# Refining a minibinder against a Chloroflexus GIY-YIG domain protein

The target was a GIY-YIG domain-containing protein from Chloroflexus, and the starting design was a 69-residue minibinder.

Target sequence: MKLLILTPAMVEHTPDLRTEGTYLLHLWLNHQLTQIAIGRLGRFDFAPGHYYYVGSAFGTGGLAARLRRHIAIEKRFHWHIDYLRPHAEIRTIWAAPGRDRLECRWCKELAKVPELIRPISGFGASDTGCGGHLFFAATAIAESSIRELLLTG

Starting design: QIMSKREVRDEFDDIFEIFLEEVDAKKLSKKSFLEFLKRKYPEYYENYYDRFKEAFEEYAKNHDPDLLN

The two are predicted to dock like this:
Amino acid sequence: MKLLILTPAMVEHTPDLRTEGTYLLHLWLNHQLTQIAIGRLGRFDFAPGHYYYVGSAFGTGGLAARLRRHIAIEKRFHWHIDYLRPHAEIRTIWAAPGRDRLECRWCKELAKVPELIRPISGFGASDTGCGGHLFFAATAIAESSIRELLLTG
Amino acid sequence: QIMSKREVRDEFDDIFEIFLEEVDAKKLSKKSFLEFLKRKYPEYYENYYDRFKEAFEEYAKNHDPDLLN
Repeated sequence: MKLLILTPAMVEHTPDLRTEGTYLLHLWLNHQLTQIAIGRLGRFDFAPGHYYYVGSAFGTGGLAARLRRHIAIEKRFHWHIDYLRPHAEIRTIWAAPGRDRLECRWCKELAKVPELIRPISGFGASDTGCGGHLFFAATAIAESSIRELLLTG
Repeated sequence: QIMSKREVRDEFDDIFEIFLEEVDAKKLSKKSFLEFLKRKYPEYYENYYDRFKEAFEEYAKNHDPDLLN
């Protein structure tokens, strides 16, 4: 498995993203949010800290198009993560180009990390089986630990 | 080539974001989305109309039920 570690600025200049694949967004929230609507899931508070969101891009647009849209702030909301994005900085983007659908495997591995919780049941889970796709930690998970978890999955 | 339900949903997710970039907020509707699909992706409209309509309805149900009317 090939695993890319990118900043948002690198997305436009990374040819390996011109294909389908699975991704993880590392977002940082520097303040408390209160009663933010997340589509029809409900209204939720968000603690300051680090958020990890798993998604996939298997349509014709691929990873590049999907990641560019996640990076954009001014947009109409499509994904649950879009409701959080205006408030949080994207720090790091992890991407696995390829046909293997790793989304659920990555969520399963992240769920094993004691420092991570799922703050919102059903976040980003339009299909069944995976649970929520958004994880939270008060302190950032070491990048080497994330890399190892994603490569294992 | 015949797309599965999952493959149609993958395409919907990309196509719908393009639609959202182009549509006037006051004109966002199931009708305007299907007209956009017919204009920009006529083969998908012709062969997968029911699937794309269902995907839009799932989006609306989860985000803005007023779009179901």

All structures and outcomes here came from computer prediction, and none was confirmed by experiment.

The binder laid helix 1 across the target. Its acidic residues D10, D14, E17 and E21 formed salt bridges with the target's R101, R66 and R69, while its E11 and D14 hydrogen-bonded to the backbone of the target loop around T60. Binder helix 3 reached the target's R40, F77, H78 and Y83.

Each candidate was compared with the template, the best design up to that point.

## L20Y/L28Q

Binder L20 lay against the target's R76 and H78 and made a backbone hydrogen bond to R76, while L28 had no steady contact. With L20Y/L28Q, predicted affinity fell sharply, and the template was kept. The candidate had no reliable pose, so its contacts could not show which mutation was responsible.

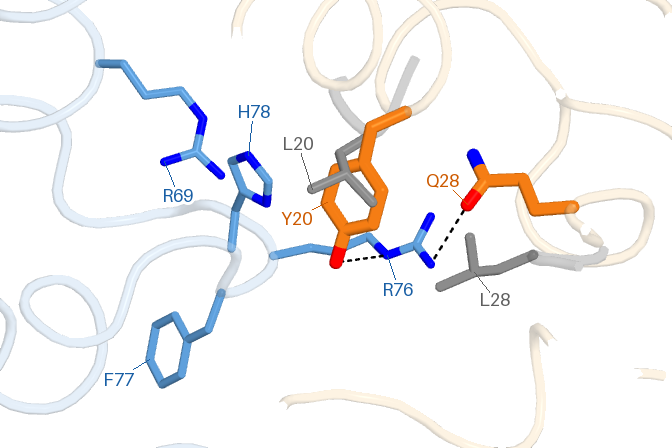
L20Y/L28Q near target R69, R76, F77 and H78, with old side chains in gray, new ones in orange and target residues in blue. Here and below, any dashes link polar atoms that lie close in one sampled model; the text counts only contacts that most of the models share.

## F16V/L28Q

Binder F16 rested on target H78, and L28 sat in a loop without a lasting partner. When it came to F16V/L28Q, predicted binding got worse, and the pair was set aside. V16 still touched H78 and Q28 only grazed target R76. The binder's V23 lost its backbone hydrogen bond to R76 and its P65 left target R40, losses that may explain the decline.

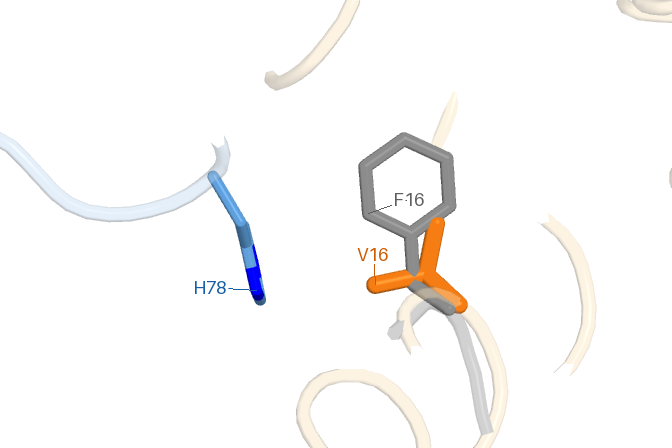
F16V beside target H78.

## F12D/E17R

Binder F12 only brushed target H78, but E17 formed a salt bridge with target R69 and hydrogen bonds to H78 and W79. The outcome of F12D/E17R was a large loss of predicted binding, leaving the template unchanged. No dependable pose emerged. An arginine facing the target's arginines would be expected to repel them, although F12D may also have contributed.

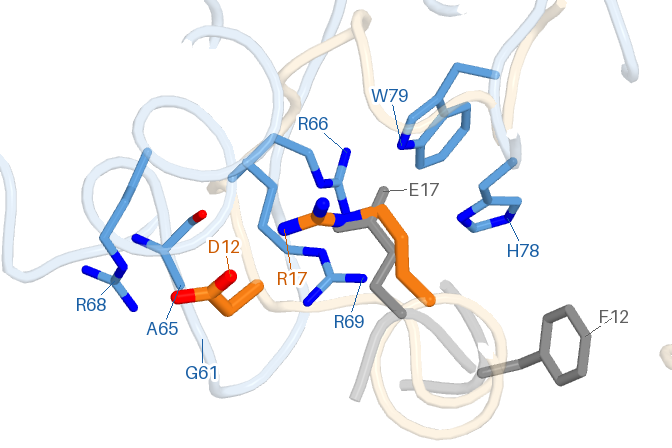
E17R and F12D laid onto the earlier design's pose, with target R66, R69, H78 and W79.

## E11Q/V23P

Binder E11 hydrogen-bonded to both the side chain and backbone of target T60, and the backbone of V23 bonded to target R76. E11Q/V23P rendered the binder less sticky in the model and was dropped. Q11 kept only the backbone bond to T60, while P23 and binder L20 both lost their bonds to R76. Proline restricts the backbone and may have reshaped this loop.

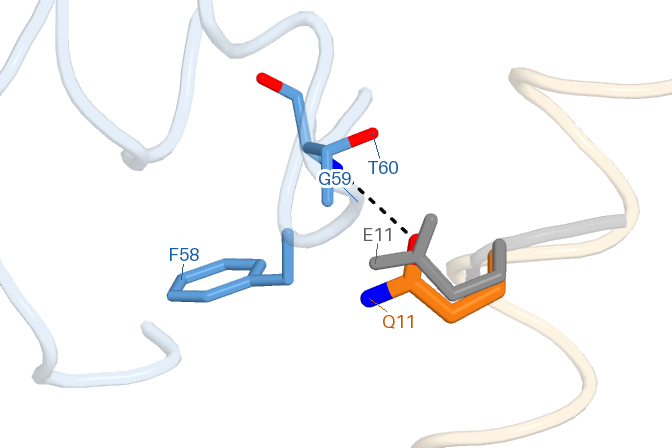
E11Q with target F58, G59 and T60.

## E17I/Y59E

Binder E17 bonded to the target's R69, H78 and W79, while Y59 leaned on H78 and hydrogen-bonded to the backbone of target F77. The predicted verdict on E17I/Y59E was an impaired binder, and the template stayed. E59 found a hydrogen bond to H78, but I17 could only pack, and binder E21 also lost its salt bridge to R69. Leaving that arginine without acidic partners was a plausible cost.

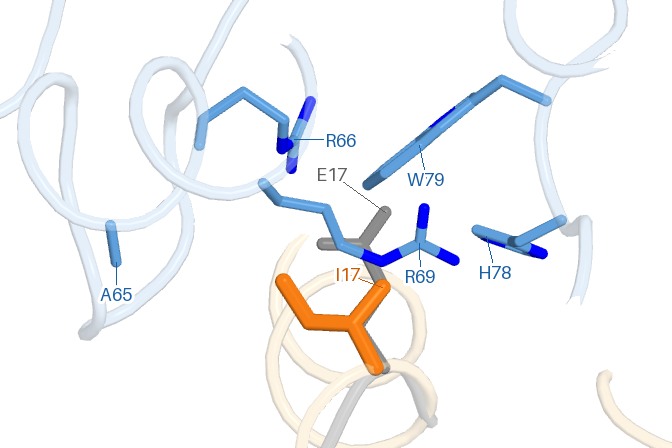
E17I with target R66, R69, H78 and W79.

## Y59S/N62E

Binder Y59 contacted the target's F77 and H78, and N62 made a backbone-to-backbone hydrogen bond with target R40. Through Y59S/N62E, predicted affinity rose, and this candidate became the template.

S59 hydrogen-bonded to H78. E62 kept the backbone pairing, added hydrogen bonds to the R40 backbone and target H80, and packed against G39, R40 and H80. Elsewhere, binder L28 settled against target R76, though binder E21 lost its bridge to R69. Firmer anchoring of helix 3 probably helped, but neither mutation was tested alone.

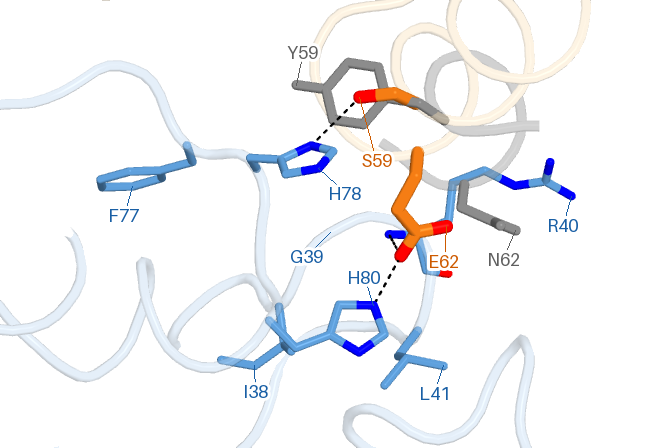
N62E and Y59S with target G39, R40, F77, H78 and H80.

## E7R/E17K

Binder E7 had no steady contact, while E17 now bridged to target R66 and hydrogen-bonded to W79. As for E7R/E17K, predicted binding got much worse, so the Y59S/N62E template was retained. R7 and K17 formed salt bridges with the target's E20 and E74, respectively, but the bonds from position 17 to R66 and W79 disappeared. The new pairs probably could not offset placing a positive charge beside target R66 and R69.

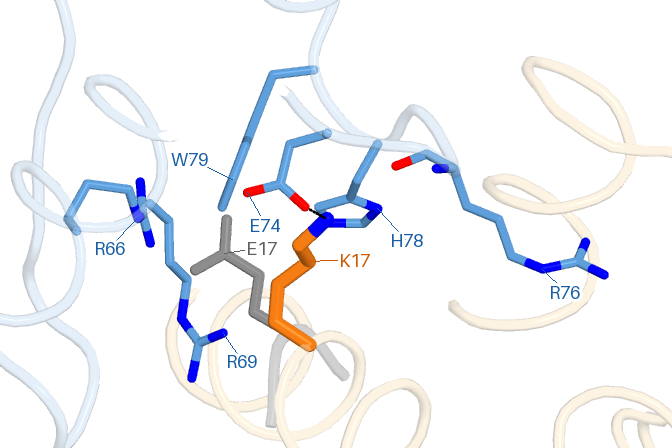
E17K with target R66, R69, E74, R76 and W79.

## D10S/F12I

Binder D10 packed against target F58 and paired with target R101, while F12 skimmed H78. D10S/F12I resulted in a large loss of predicted binding and was discarded. S10 still touched F58 but lost the salt bridge, I12 had no steady contact, and binder S59 lost its bond to H78. The missing charge at position 10 seemed the likelier cause, since F12 had offered little contact.

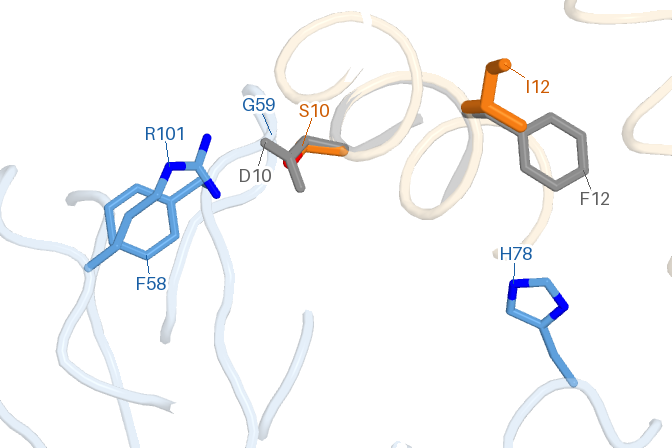
D10S and F12I with target F58, G59, H78 and R101.

## K61R/E62R

Binder K61 lightly touched target R40, and E62 engaged the target's G39, R40 and H80. K61R/E62R made the binder less sticky by prediction, and the template stood. R61 remained peripheral, and R62 kept only the backbone pairing with R40. Arginine cannot accept hydrogen bonds as a carboxylate does, which may explain the lost side-chain bonds.

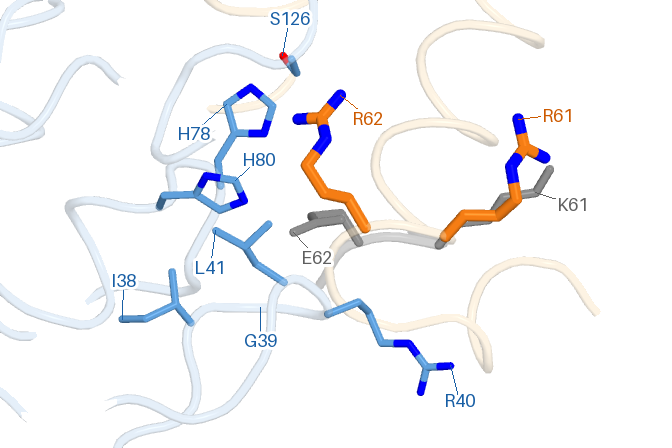
E62R and K61R with target G39, R40, L41 and H80.

## F16V/L28Q on the Y59S/N62E template

Binder F16 still rested on target H78, while L28 in this template lay against target R76. The computed verdict on F16V/L28Q was an improved binder, which became the new template. V16 kept the H78 contact, and Q28 hydrogen-bonded to R76.

The same pair had lowered predicted binding in the starting design, where Q28 hardly reached R76. The helix 3 changes may have brought this loop within bonding distance, so a rejected mutation can deserve another look when its surroundings change.

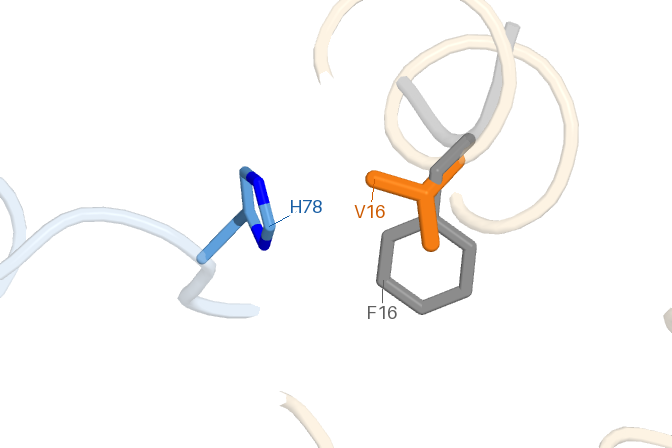
F16V next to target H78.

## D10H/D14H

Binder D10 paired with target R101, while D14 paired with target R66 and hydrogen-bonded to the backbone of T60 and G61. With D10H/D14H, predicted affinity dropped steeply, and the candidate was rejected. The model could not place it with confidence. Histidine is bulkier than aspartate and mostly neutral, so it probably could not replace either charged anchor.

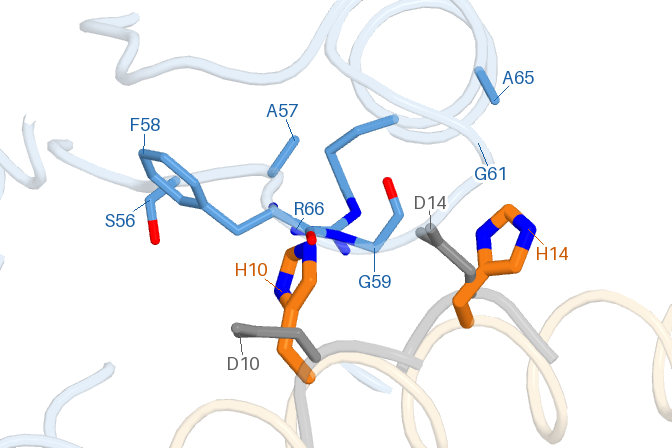
D14H and D10H laid onto the earlier design's pose, with target F58, G59, G61 and R66.

## D13Y/D14Y

Binder D13 hydrogen-bonded to target H78 and touched W79, while D14 held the target's T60 loop and R66. When it came to D13Y/D14Y, modelled binding got far worse, and the template was unchanged. Y13 packed against W79 and Y14 against T60 and G61, but the hydrogen bonds and salt bridge were gone. Aromatic packing was apparently a poor substitute for small carboxylates here.

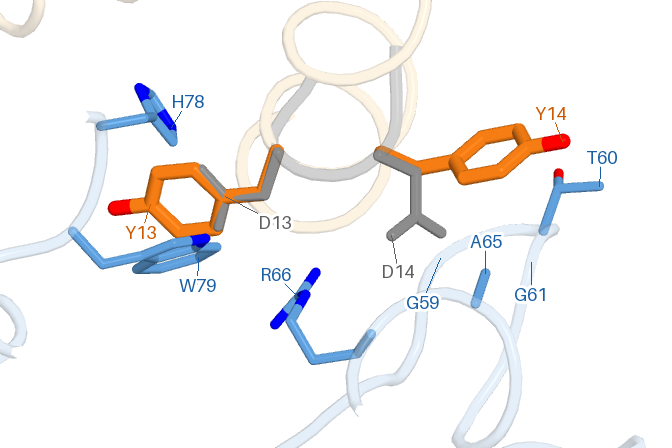
D14Y and D13Y with target T60, G61, R66, H78 and W79.

## E17D/E21D

Binder E17 bridged to target R66 and bonded to W79, while E21 bridged to target R68. The outcome of E17D/E21D was no real change in predicted binding, so the template was kept. D17 retained the W79 bond and paired with target R69, whereas D21 lost steady contact. This suggested that charge mattered more than length at position 17, and that the bridge from position 21 was dispensable.

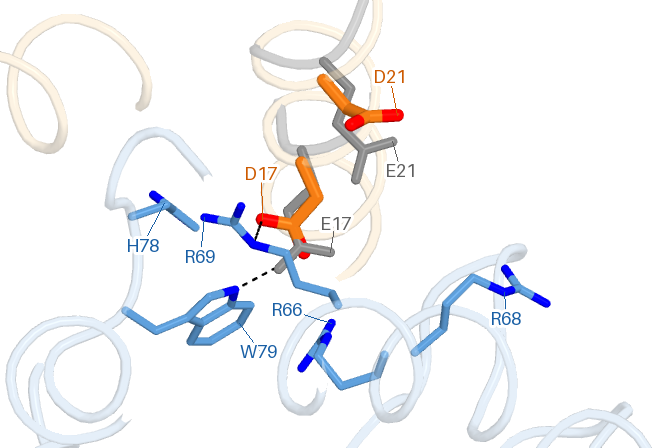
E17D and E21D with target R66, R68, R69 and W79.

## F12S/H63F

Binder F12 now packed against target H78. Binder H63 nestled among the target's H78, W79 and Y83, hydrogen-bonding to Y83 and the H78 backbone. F12S/H63F left the binder about as sticky in the model and was not adopted. S12 lost steady contact. F63 gave up the hydrogen bonds but extended its packing to target G39, F77 and H80, which may have balanced the loss.

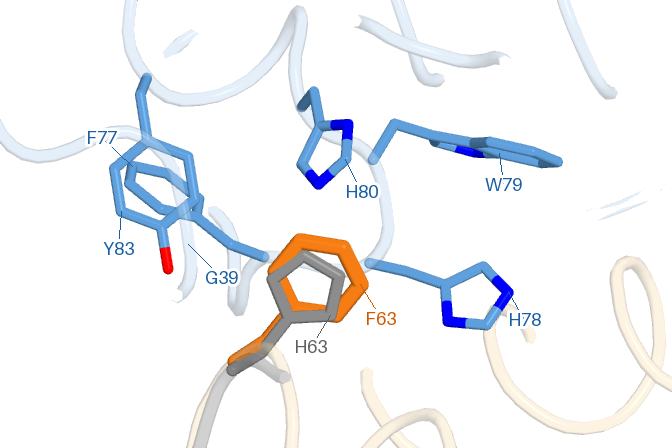
H63F among target G39, F77, H78, W79, H80 and Y83.

## L20I/A25D

Binder L20 lay against target R76, which A25 only just reached. The predicted verdict on L20I/A25D was an impaired binder, and the template remained. I20 still packed against R76, and D25 gained a backbone hydrogen bond to it, so the contacts did not explain the decline.

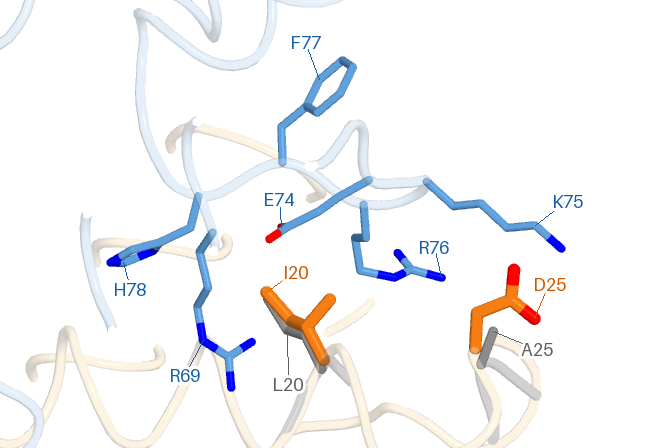
L20I and A25D with target R69, K75, R76 and H78.

## D13S/H63I

Binder D13 and H63 both hydrogen-bonded to target H78 and touched W79, and H63 also bonded to target Y83. Through D13S/H63I, computed affinity fell heavily, and the pair was dropped. No trustworthy pose was found. Since phenylalanine had been tolerated at position 63, losing that residue's hydrogen bonds was unlikely to be the whole reason. Losing its flat ring, or the acid at position 13, may have mattered more.

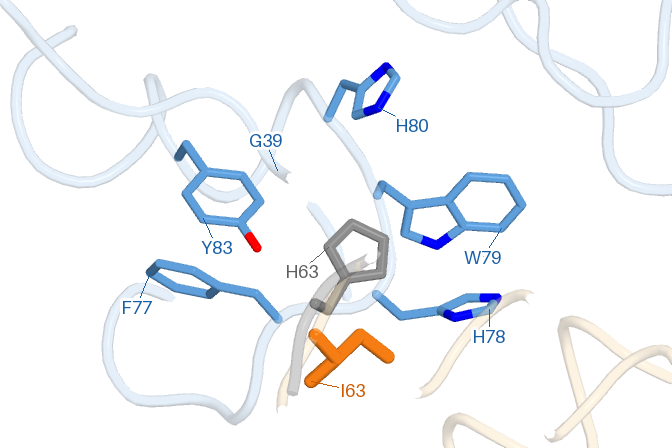
H63I laid onto the earlier design's pose, with target F77, H78, W79 and Y83.

## E11T/E62Q

Binder E11 hydrogen-bonded to target T60, and E62 to target H80 and the R40 backbone. As for E11T/E62Q, predicted binding got worse, so the template stayed. T11 lost the T60 bonds and scarcely touched target G59, probably because it was too short. Q62 kept the R40 bonds and added one to the backbone of target L41, but lost the H80 bond. Either change could have been costly.

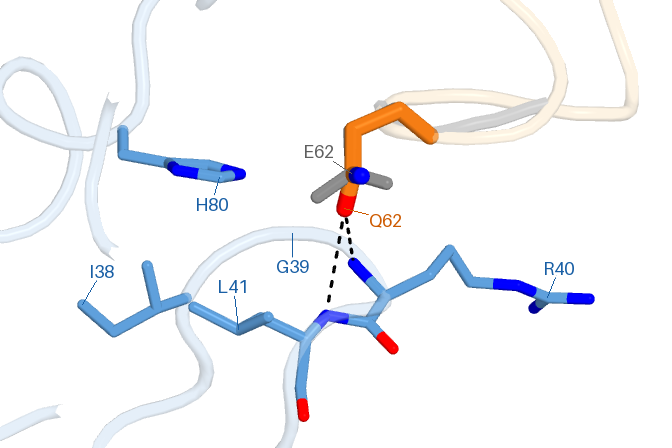
E62Q with target G39, R40, L41 and H80.

## L20Y/D66S

Binder L20 packed against target R76, and D66 had no steady contact. The outcome of L20Y/D66S was a gain in predicted binding, and the candidate became the template. Y20 also lay against R76, while S66 still had no partner. Binder L67 gained contact with R76, and binder E17 shifted toward target H78 and D82, losing its bridge to R66.

A tyrosine ring can stack well on arginine, and D66S may have let the tail settle differently. However, L20Y had been part of a large predicted loss in the starting design, so any benefit probably depended on the surrounding sequence.

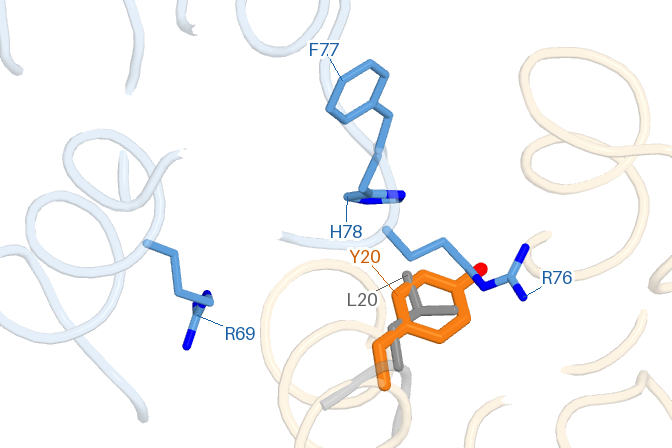
L20Y with target R69, R76, F77 and H78.

## The final design

The best design overall carried F16V, L20Y, L28Q, Y59S, N62E and D66S. It was predicted to bind far better than the start, with a confidently modelled interface.

Final sequence: QIMSKREVRDEFDDIVEIFYEEVDAKKQSKKSFLEFLKRKYPEYYENYYDRFKEAFEESAKEHDPSLLN

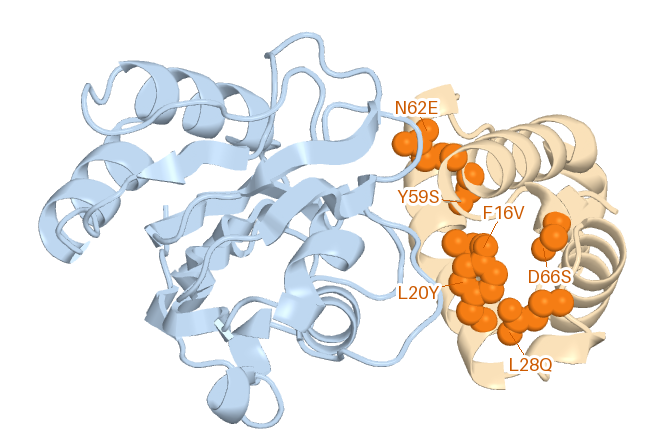
The whole final complex, with the target in pale blue, the binder in pale orange and side chains that differ from the start as orange spheres.

## What this target wants from a binder

The predictions favored an acidic face on binder helix 1: D10 for target R101, E11 for T60, D13 for H78, and D14 for R66, R69 and the T60–G61 backbone. Position 17 accepted either glutamate or aspartate beside target R69 and W79.

On helix 3, they favored serine at 59 for target H78, glutamate at 62 for the R40 backbone and H80, and a flat ring at 63, either histidine or phenylalanine. Once S59 and E62 were present, V16 against target H78 and Y20 and Q28 around target R76 were favored too. Binder positions 12 and 21 appeared more forgiving.

Because the mutations came in pairs, these individual roles remain inferences. The predictions argued against positive charge at binder positions 17 and 62, against aromatic replacements for the helix 1 aspartates, and more generally against removing the carboxylates that met this target's arginines and backbone.